Biochemist: The target is a secretion system C-terminal sorting domain-containing protein from a Cytophagales bacterium, possibly just one domain of it, and the binder is a nanobody.

Target sequence: MGPCGSNGSARGIHFEEFAEDLQFTLFPNPAHDLVSLEIANPTSAAYTLTIMGMDGRTIETVVVNASEGSARVQQSISLQALSPGLYFINVTSGKQTLSQMVVKE

Starting nanobody: QVQLQESGGGLVQAGGSLRLSCAASGNISRFKYAGWYRQAPGKEREFVAAIDLGGNAVYADSVKGRFTISRDNAKNTVYLQMNSLKPEDTAVYYCASGFTGYWGQGTQVTVSS

Modelled complex:
């Protein structure tokens, strides 16, 4: 598996049941009206996604339930109501939270 | 709780270059995401570029290929290298810390034709 230079400096890694770190990808970034969030090898039954602005204000919260035995979680997130600019997607799973930037065009 | 200070603005001929700096102090744990916005007279503030703690950057389409954002985490400083400047890039440039609502006071960039 070669390195992956997607939305982070983290390389693409394949984890089985030993992965403790939450990881997700957003694409495209920048996005127009829609960004896709993907979690490979989900380790939780539910993920809470929070869209936040530069001022830290929560704009929207979405709960995504992983089906039992799912190989991945994939969720489309609408940015249509948002002004162009920088936003953040927080994903919370159990004790872990990870944030990534997304740019709305 | 985090203080942001921009520097490096000025007057430059079209086609020229400038490098802006944004130094963070105070509660720098709040400086994980940093970005540049700009505001021209009579226009709304618009996004330019942003960078996370790991060095991953995103850019507005209008500046891709001409501007580069970078950071020096040892100095808690974020930079915007602006090349091939155009009169349309004339604006006050603001540094911002994501999640926090903190903005710098701005630095003027003027590109003469």
């Amino acid at each position: 598996m070669g390195p992956c230079g997607s939305n982070g400096s983290a390389r693409g890694i394949h984890f089985e049941e030993f992965a403790e770190d939450l990881q997700f990808t957003l694409f495209p970034n920048p996005a127009h009206d829609l960004v896709s969030l993907e979690i490979a090898n989900p380790t939780s039954a539910a993920y809470t996604l929070t869209i936040m602005g530069m001022d830290g204000r929560t704009i929207e919260t979405v709960v995504v339930n992983a089906s039992e035995g799912s190989a991945r979680v994939q969720q489309s997130i609408s940015l249509q109501a948002l002004s162009p600019g920088l936003y953040f997607i927080n994903v919370t799973s159990g004790k872990q939270t990870l944030s990534q930037m997304v740019v709305k065009e | 709780q985090v203080q942001l200070q921009e520097s490096g603005g000025g007057l430059v001929q079209a086609g020229g270059s400038l490098r802006l700096s944004c130094a963070a102090s105070g509660n720098i744990s709040r400086f994980k995401y940093a970005g540049w916005y700009r505001q021209a007279p009579g226009k709304e503030r618009e996004f330019v570029a942003a960078i996370d703690l790991g060095g991953n950057a995103v850019y507005a389409d209008s500046v891709k290929g001409r501007f580069t954002i970078s950071r020096d985490n040892a100095k808690n400083t974020v930079y915007l290298q602006m090349n091939s400047l155009k009169p349309e890039d004339t604006a006050v440039y603001y540094c911002a810390s994501g999640f926090t609502g903190y903005w710098g006071q701005g630095t003027q960039v003027t590109v003469s034709s």

What does the site look like?

Structural biologist: It is largely hydrophobic, with target M52, L86, F88, M101 and V103 on strands and M54 in a loop. The nanobody covers it with all three CDR loops and framework residues Y37 and F47. Numbering runs sequentially along each chain, without an antibody scheme. All structures and outcomes here come from computation, not from experiment.

Biochemist: How does the first candidate, N56Q with G101R, fare?

Structural biologist: Binder N56 in CDR2 grazes target M101, and binder G101 in CDR3 makes a backbone hydrogen bond with target M54. The candidate is predicted to bind more weakly, with no reliable placement on the target, so the start remains the parent sequence. Arginine may crowd the backbone pairing, but neither change is isolated.

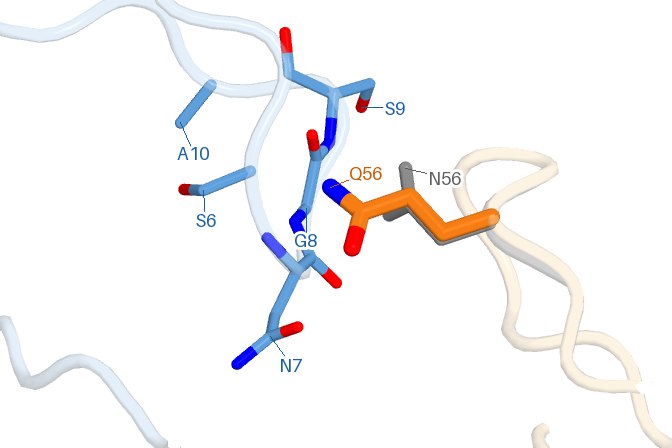
Binder N56Q overlaid on the parent pose near target S6 to A10, with the old side chain gray, the new one orange and target residues blue. The close-ups each come from a single predicted structure, whose polar contacts are dashed; the discussion ignores those that don't recur across predictions.

Biochemist: What about A96N?

Structural biologist: Binder A96 in CDR3 lightly touches target M54. Predicted affinity decreases, and the change is dropped. No dependable pose emerges, and such a faint contact does not explain the loss.

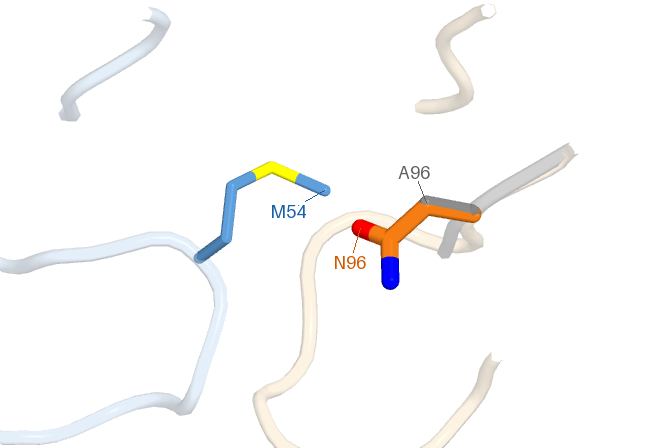
Binder A96N overlaid on the parent pose beside target M54.

Biochemist: And I51L with Y59F, both in CDR2?

Structural biologist: Binder I51 brushes target M101, and binder Y59 brushes target P30. The pair is disfavored by the calculation and set aside. Both changes are conservative, and with the complex poorly defined, the cause is unclear.

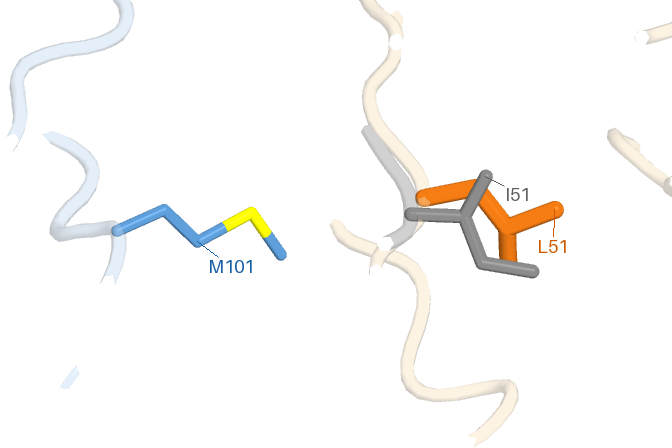
Binder I51L near target M101.

Biochemist: Suppose Y59F comes with A50L instead?

Structural biologist: Binder A50 in CDR2 rests against target L86, while Y59 has its marginal contact with target P30. This candidate is predicted to bind more weakly, so the parent sequence stays. Its placement is uncertain. Leucine might overfill the space beside L86, although Y59F could also be responsible.

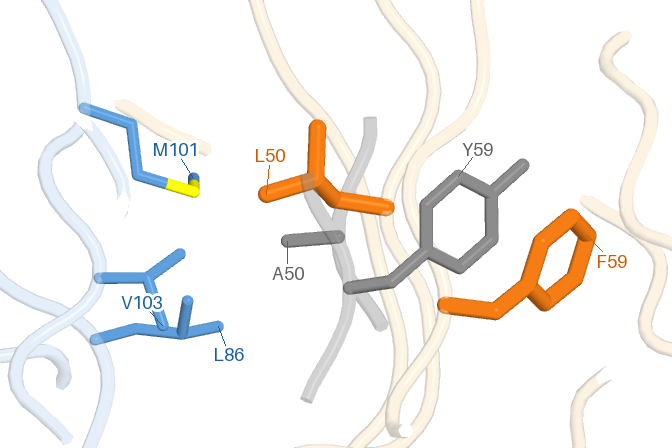
Binder A50L and Y59F with target L86, M101 and V103.

Biochemist: What does I51L do alongside Y59Q?

Structural biologist: The old residues only skim target M101 and P30. Predicted affinity is essentially unchanged, and the parent sequence is retained. Both light contacts persist, though binder G101 loses its hydrogen bond to target M54. Leucine at 51 thus seems tolerable, at least in this pairing.

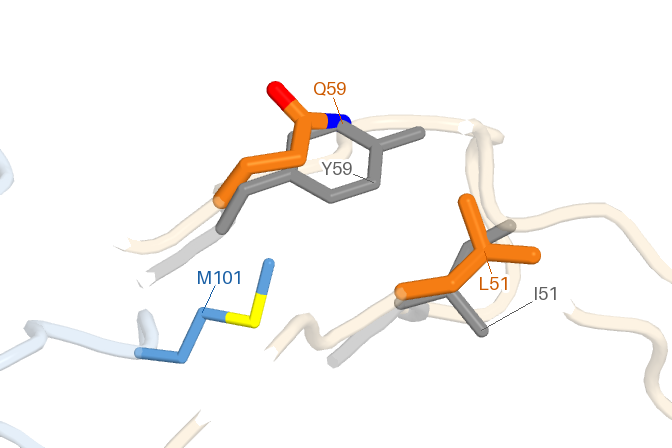
Binder Y59Q and I51L with target M101.

Biochemist: How about N56G with F99Q?

Structural biologist: Binder N56 hardly reaches target M101, but F99 in CDR3 lies against target M52, F88, N90 and S99 and pairs its backbone with target M54. Predicted affinity decreases, no convincing pose is found, and neither change is kept. Glutamine probably replaces the aromatic packing poorly, though glycine may also loosen CDR2.

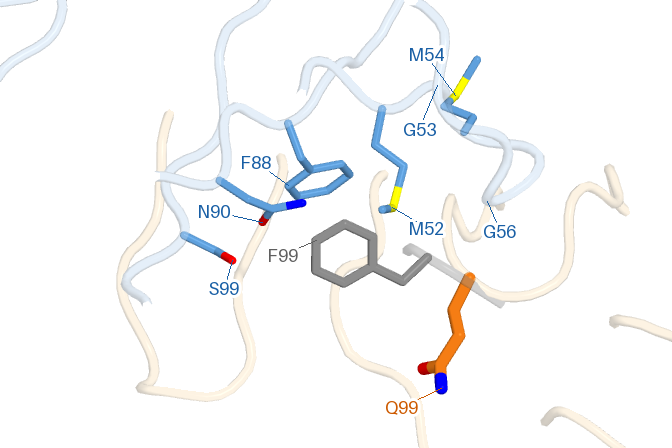
Binder F99Q among target M52, M54, F88, N90 and S99.

Biochemist: And V58I with F99E?

Structural biologist: Binder V58 in CDR2 contacts target V103, and F99 covers the patch around target M52 and F88. The calculation disfavors the pair, which is discarded. There is no trustworthy geometry, but a carboxylate on that nonpolar patch is a plausible cost.

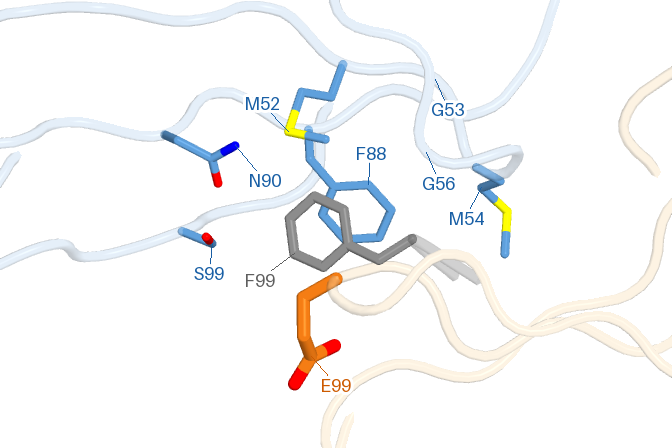
Binder F99E with target M52, M54, F88, N90 and S99.

Biochemist: What happens with Y33W in CDR1?

Structural biologist: Binder Y33 leans on target F88 and M101 and hydrogen-bonds to the backbone of target S99. The tryptophan version is predicted to bind more weakly, so tyrosine stays. Its pose is unresolved; the larger ring system may not fit the space.

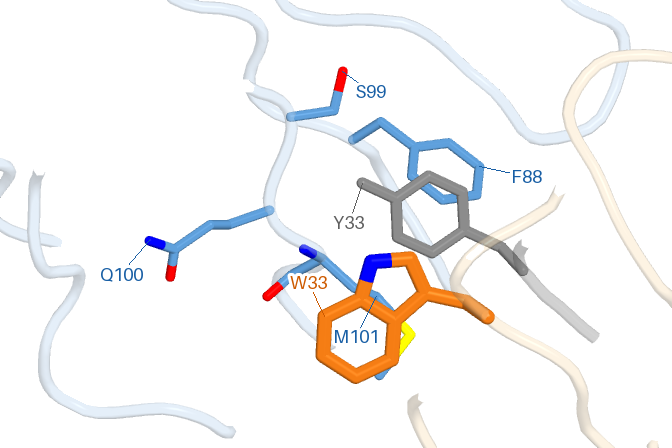
Binder Y33W beside target F88, S99, Q100 and M101.

Biochemist: What about V58Q together with F99R?

Structural biologist: Both old residues make nonpolar contacts, V58 with target V103 and F99 with target M52 and F88. Predicted affinity decreases, without a settled pose, and the parent sequence stands. Either change could hurt by putting a polar group against a hydrophobic surface.

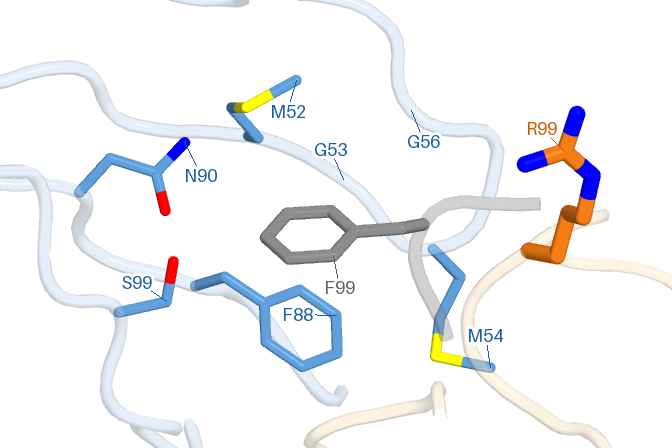
Binder F99R overlaid on the parent pose near target M52, M54 and F88.

Biochemist: And G54S with V58N?

Structural biologist: Binder G54 in CDR2 has no consistent contact, whereas V58 sits on target V103. The candidate is disfavored by the calculation and is not kept. Its contacts cannot be assigned. Asparagine may suit V103 less than valine does, or the loop may need its glycine.

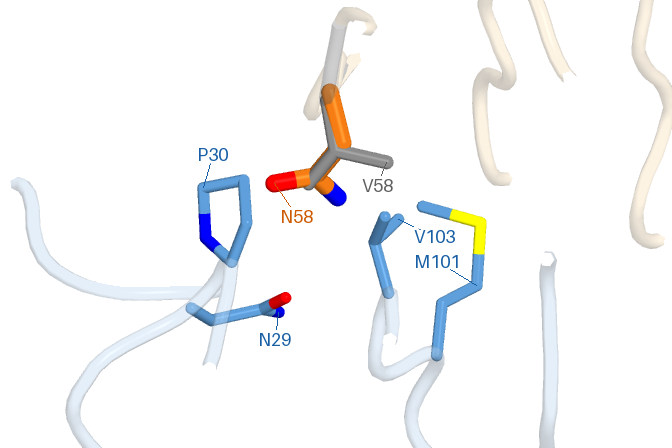
Binder V58N overlaid on the parent pose with target N29, P30, M101 and V103.

Biochemist: What does D52G do by itself?

Structural biologist: Binder D52 in CDR2 lies against target M101. With glycine the nanobody is predicted to bind more weakly, so aspartate is retained. No clear complex results, but removing the side chain presumably sacrifices that contact and makes the loop more flexible.

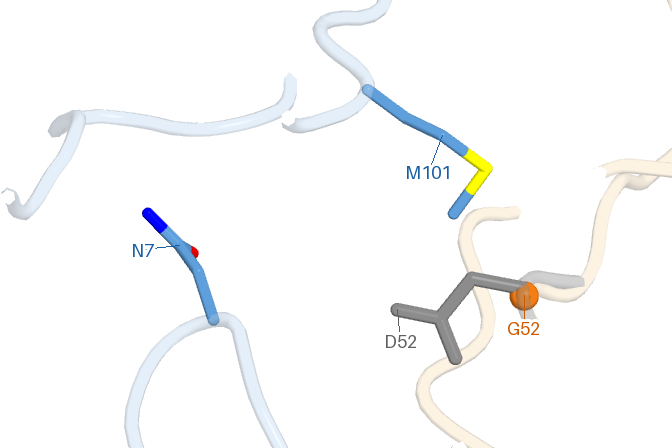
Binder D52G overlaid on the parent pose near target N7 and M101.

Biochemist: And G101S alone?

Structural biologist: Binder G101 shares a backbone hydrogen bond with target M54. Predicted affinity decreases, the placement becomes unreliable, and glycine stays. This position may have little room for a side chain, or need a backbone shape that glycine adopts easily, which would also fit the G101R candidate.

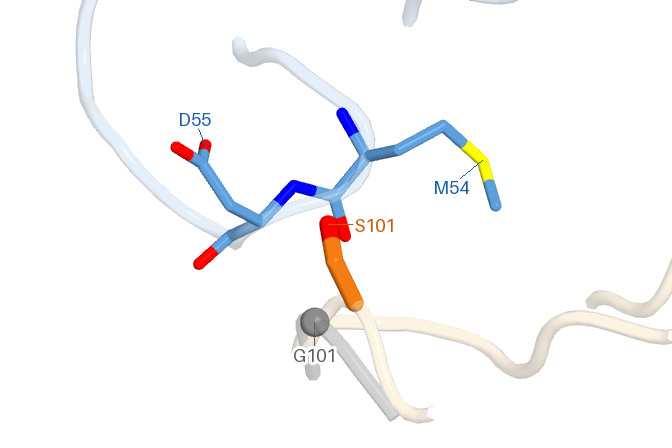
Binder G101S overlaid on the parent pose beside target M54 and D55.

Biochemist: How does R30L fare?

Structural biologist: Binder R30 in CDR1 makes no lasting contact with the target. The candidate is predicted to bind more tightly and becomes the parent sequence. Leucine makes no lasting contact either, so the contacts do not explain the gain.

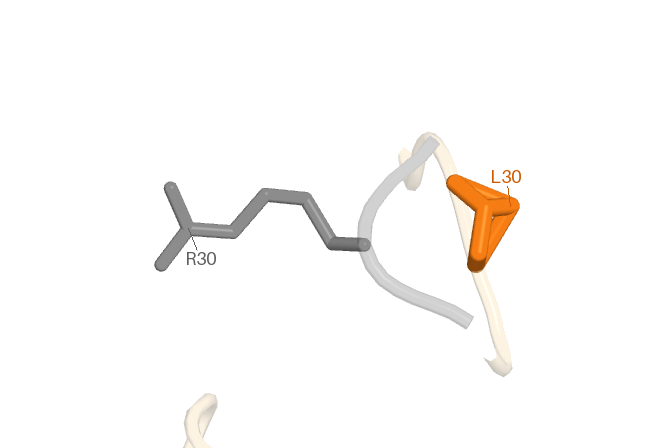
Binder R30L, with no target residue close enough to draw.

Biochemist: On that background, what about A96N with F99I?

Structural biologist: Binder A96 grazes target M54. F99 now lies against target M52, G56 and F88, still with its backbone bond to M54. Predicted affinity decreases sharply, leaving no credible pose, and the pair is rejected. Branched isoleucine may cover the patch less well than a flat ring, but A96N is already disfavored alone in the starting sequence.

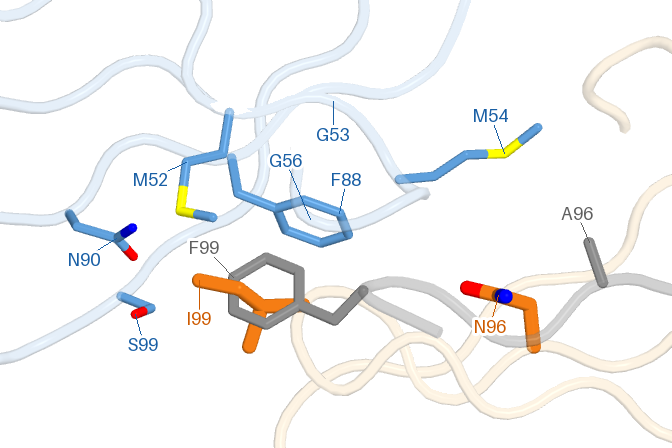
Binder F99I and A96N with target M52, M54, G56 and F88.

Biochemist: And G98N with F99V?

Structural biologist: Binder G98 in CDR3 just reaches target M54 and F88, next to the patch that F99 covers. This candidate is predicted to bind far more weakly and is dropped. Its geometry is uncertain. Valine may be too short to replace the ring, and asparagine may be too large or polar at 98.

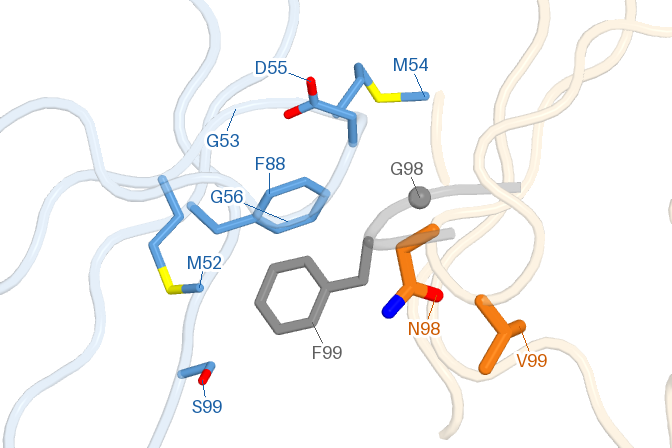
Binder F99V and G98N overlaid on the parent pose near target M52, M54 and F88.

Biochemist: What about Y33V with F99Y?

Structural biologist: Binder Y33 contacts target F88, M101 and the S99 backbone, while F99 contacts target M52, G56, F88 and the M54 backbone. The pair is favored by the calculation, and both changes enter the parent sequence.

V33 keeps only the F88 contact, while binder D52 regains packing against target M101. Y99 preserves the phenylalanine's contacts, adding a backbone hydrogen bond with target G56 and hydrogen bonds to target N90 and S99. Keeping the ring while reaching polar neighbors may help, but the credit cannot be divided between the changes.

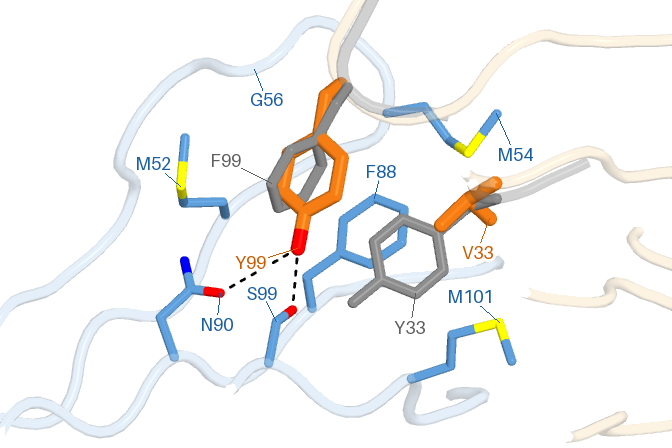
Binder F99Y and Y33V with target M52, G56, F88, N90, S99 and M101.

Biochemist: What does A96N do in this parent sequence?

Structural biologist: Binder A96 still only skims target M54. Predicted affinity decreases greatly, and alanine is retained. With no reliable pose, the size of the loss remains unexplained.

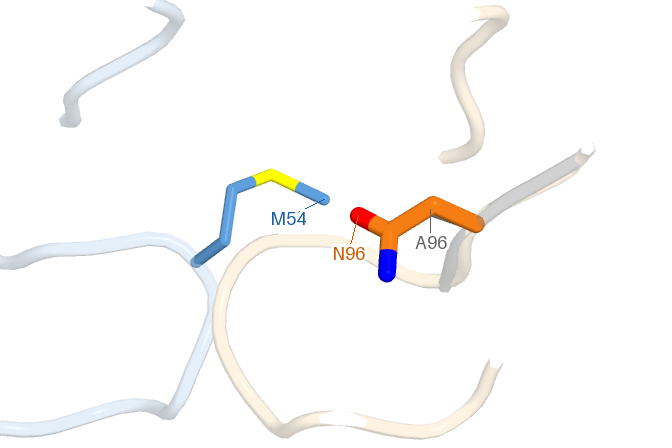
Binder A96N overlaid on the parent pose next to target M54.

Biochemist: And G98A with Y99F?

Structural biologist: Binder G98 lightly touches target M54 and F88, and Y99 has its ring contacts and hydrogen bonds to target M54, G56, N90 and S99. The candidate is predicted to bind more tightly and is carried forward.

A98 now packs against target M54 and F88. F99 keeps the ring contacts, but of those hydrogen bonds only the one to M54 remains. Binder K64 gains a bond to the backbone of target N29, while binder T100 and G101 lose theirs to M54. The added methyl may fill a small hydrophobic gap and outweigh the lost bonds, though G98A is not examined alone.

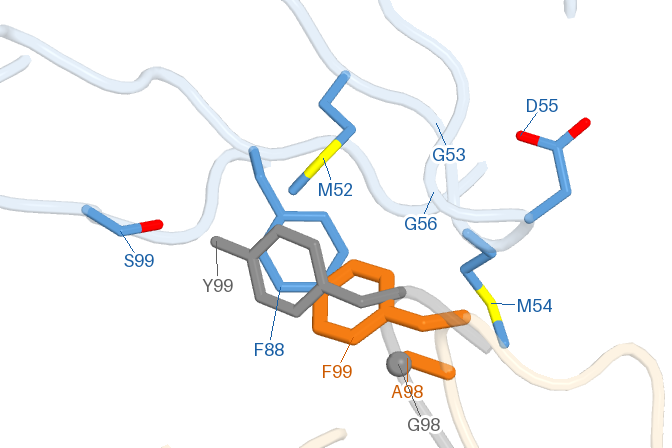
Binder Y99F and G98A with target M52, M54, G56, F88 and S99.

Biochemist: How about N56Q with A96N?

Structural biologist: Binder N56 brushes target M101, and A96 brushes target M54. Predicted affinity increases, making this the parent sequence. Both new residues keep the same faint contacts, and binder A98 loses its packing against M54, so the contacts offer no explanation. Each change also appears in disfavored candidates, which suggests that their effects depend on the surrounding sequence.

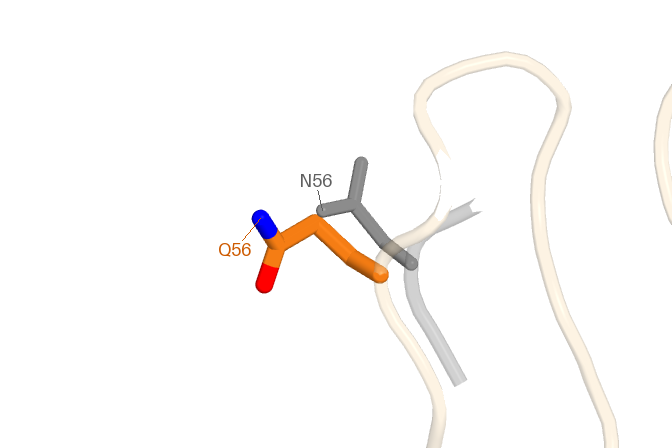
Binder N56Q, with no target residue near enough to show.

Biochemist: Which design is best overall?

Structural biologist: That last one, carrying R30L, Y33V, N56Q, A96N and G98A, with phenylalanine restored at 99. It is predicted to bind far more tightly than the start, and its interface is modelled with confidence.

Final nanobody: QVQLQESGGGLVQAGGSLRLSCAASGNISLFKVAGWYRQAPGKEREFVAAIDLGGQAVYADSVKGRFTISRDNAKNTVYLQMNSLKPEDTAVYYCNSAFTGYWGQGTQVTVSS

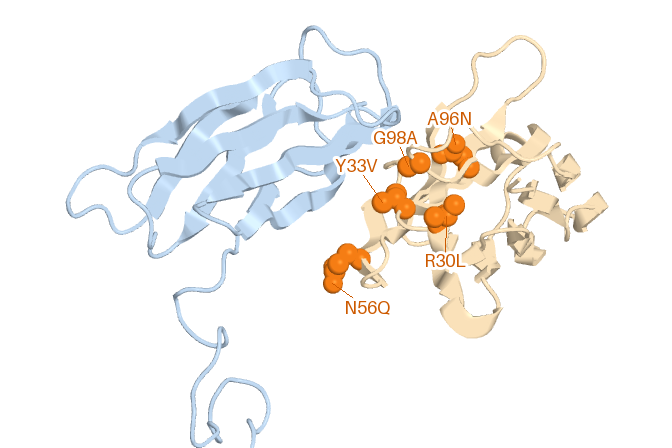
The whole final complex, with the target pale blue, the binder pale orange and side chains that differ from the start as orange spheres.

Biochemist: So what does this target want from a binder?

Structural biologist: The predictions favor close nonpolar coverage of its hydrophobic face. Binder position 99 does best with an aromatic ring, phenylalanine or tyrosine, against target M52, G56 and F88, with its backbone bonded to target M54. Small nonpolar residues near F88, valine at binder 33 and alanine at 98, belong to favored pairs of changes.

Binder Y37 covers target M54, F47 and A50 cover target L86, F47 and V58 cover target V103, and D52 and V58 cover target M101. At the edge, binder K64 bonds to target N29, and binder D61 contacts target P30 and E105 despite sharing E105's charge. The framework positions are never varied, so their preferences are unknown.

The predictions argue against tryptophan at binder 33, removing the side chain at 52, and replacing glycine at 101. Candidates with nonaromatic residues at 99, polar residues at 58 or leucine at 50 are also disfavored, though always alongside a second change. Extra hydrogen bonds do not guarantee higher predicted affinity, and lightly contacting positions such as 56 and 96 need judging afresh in each parent sequence.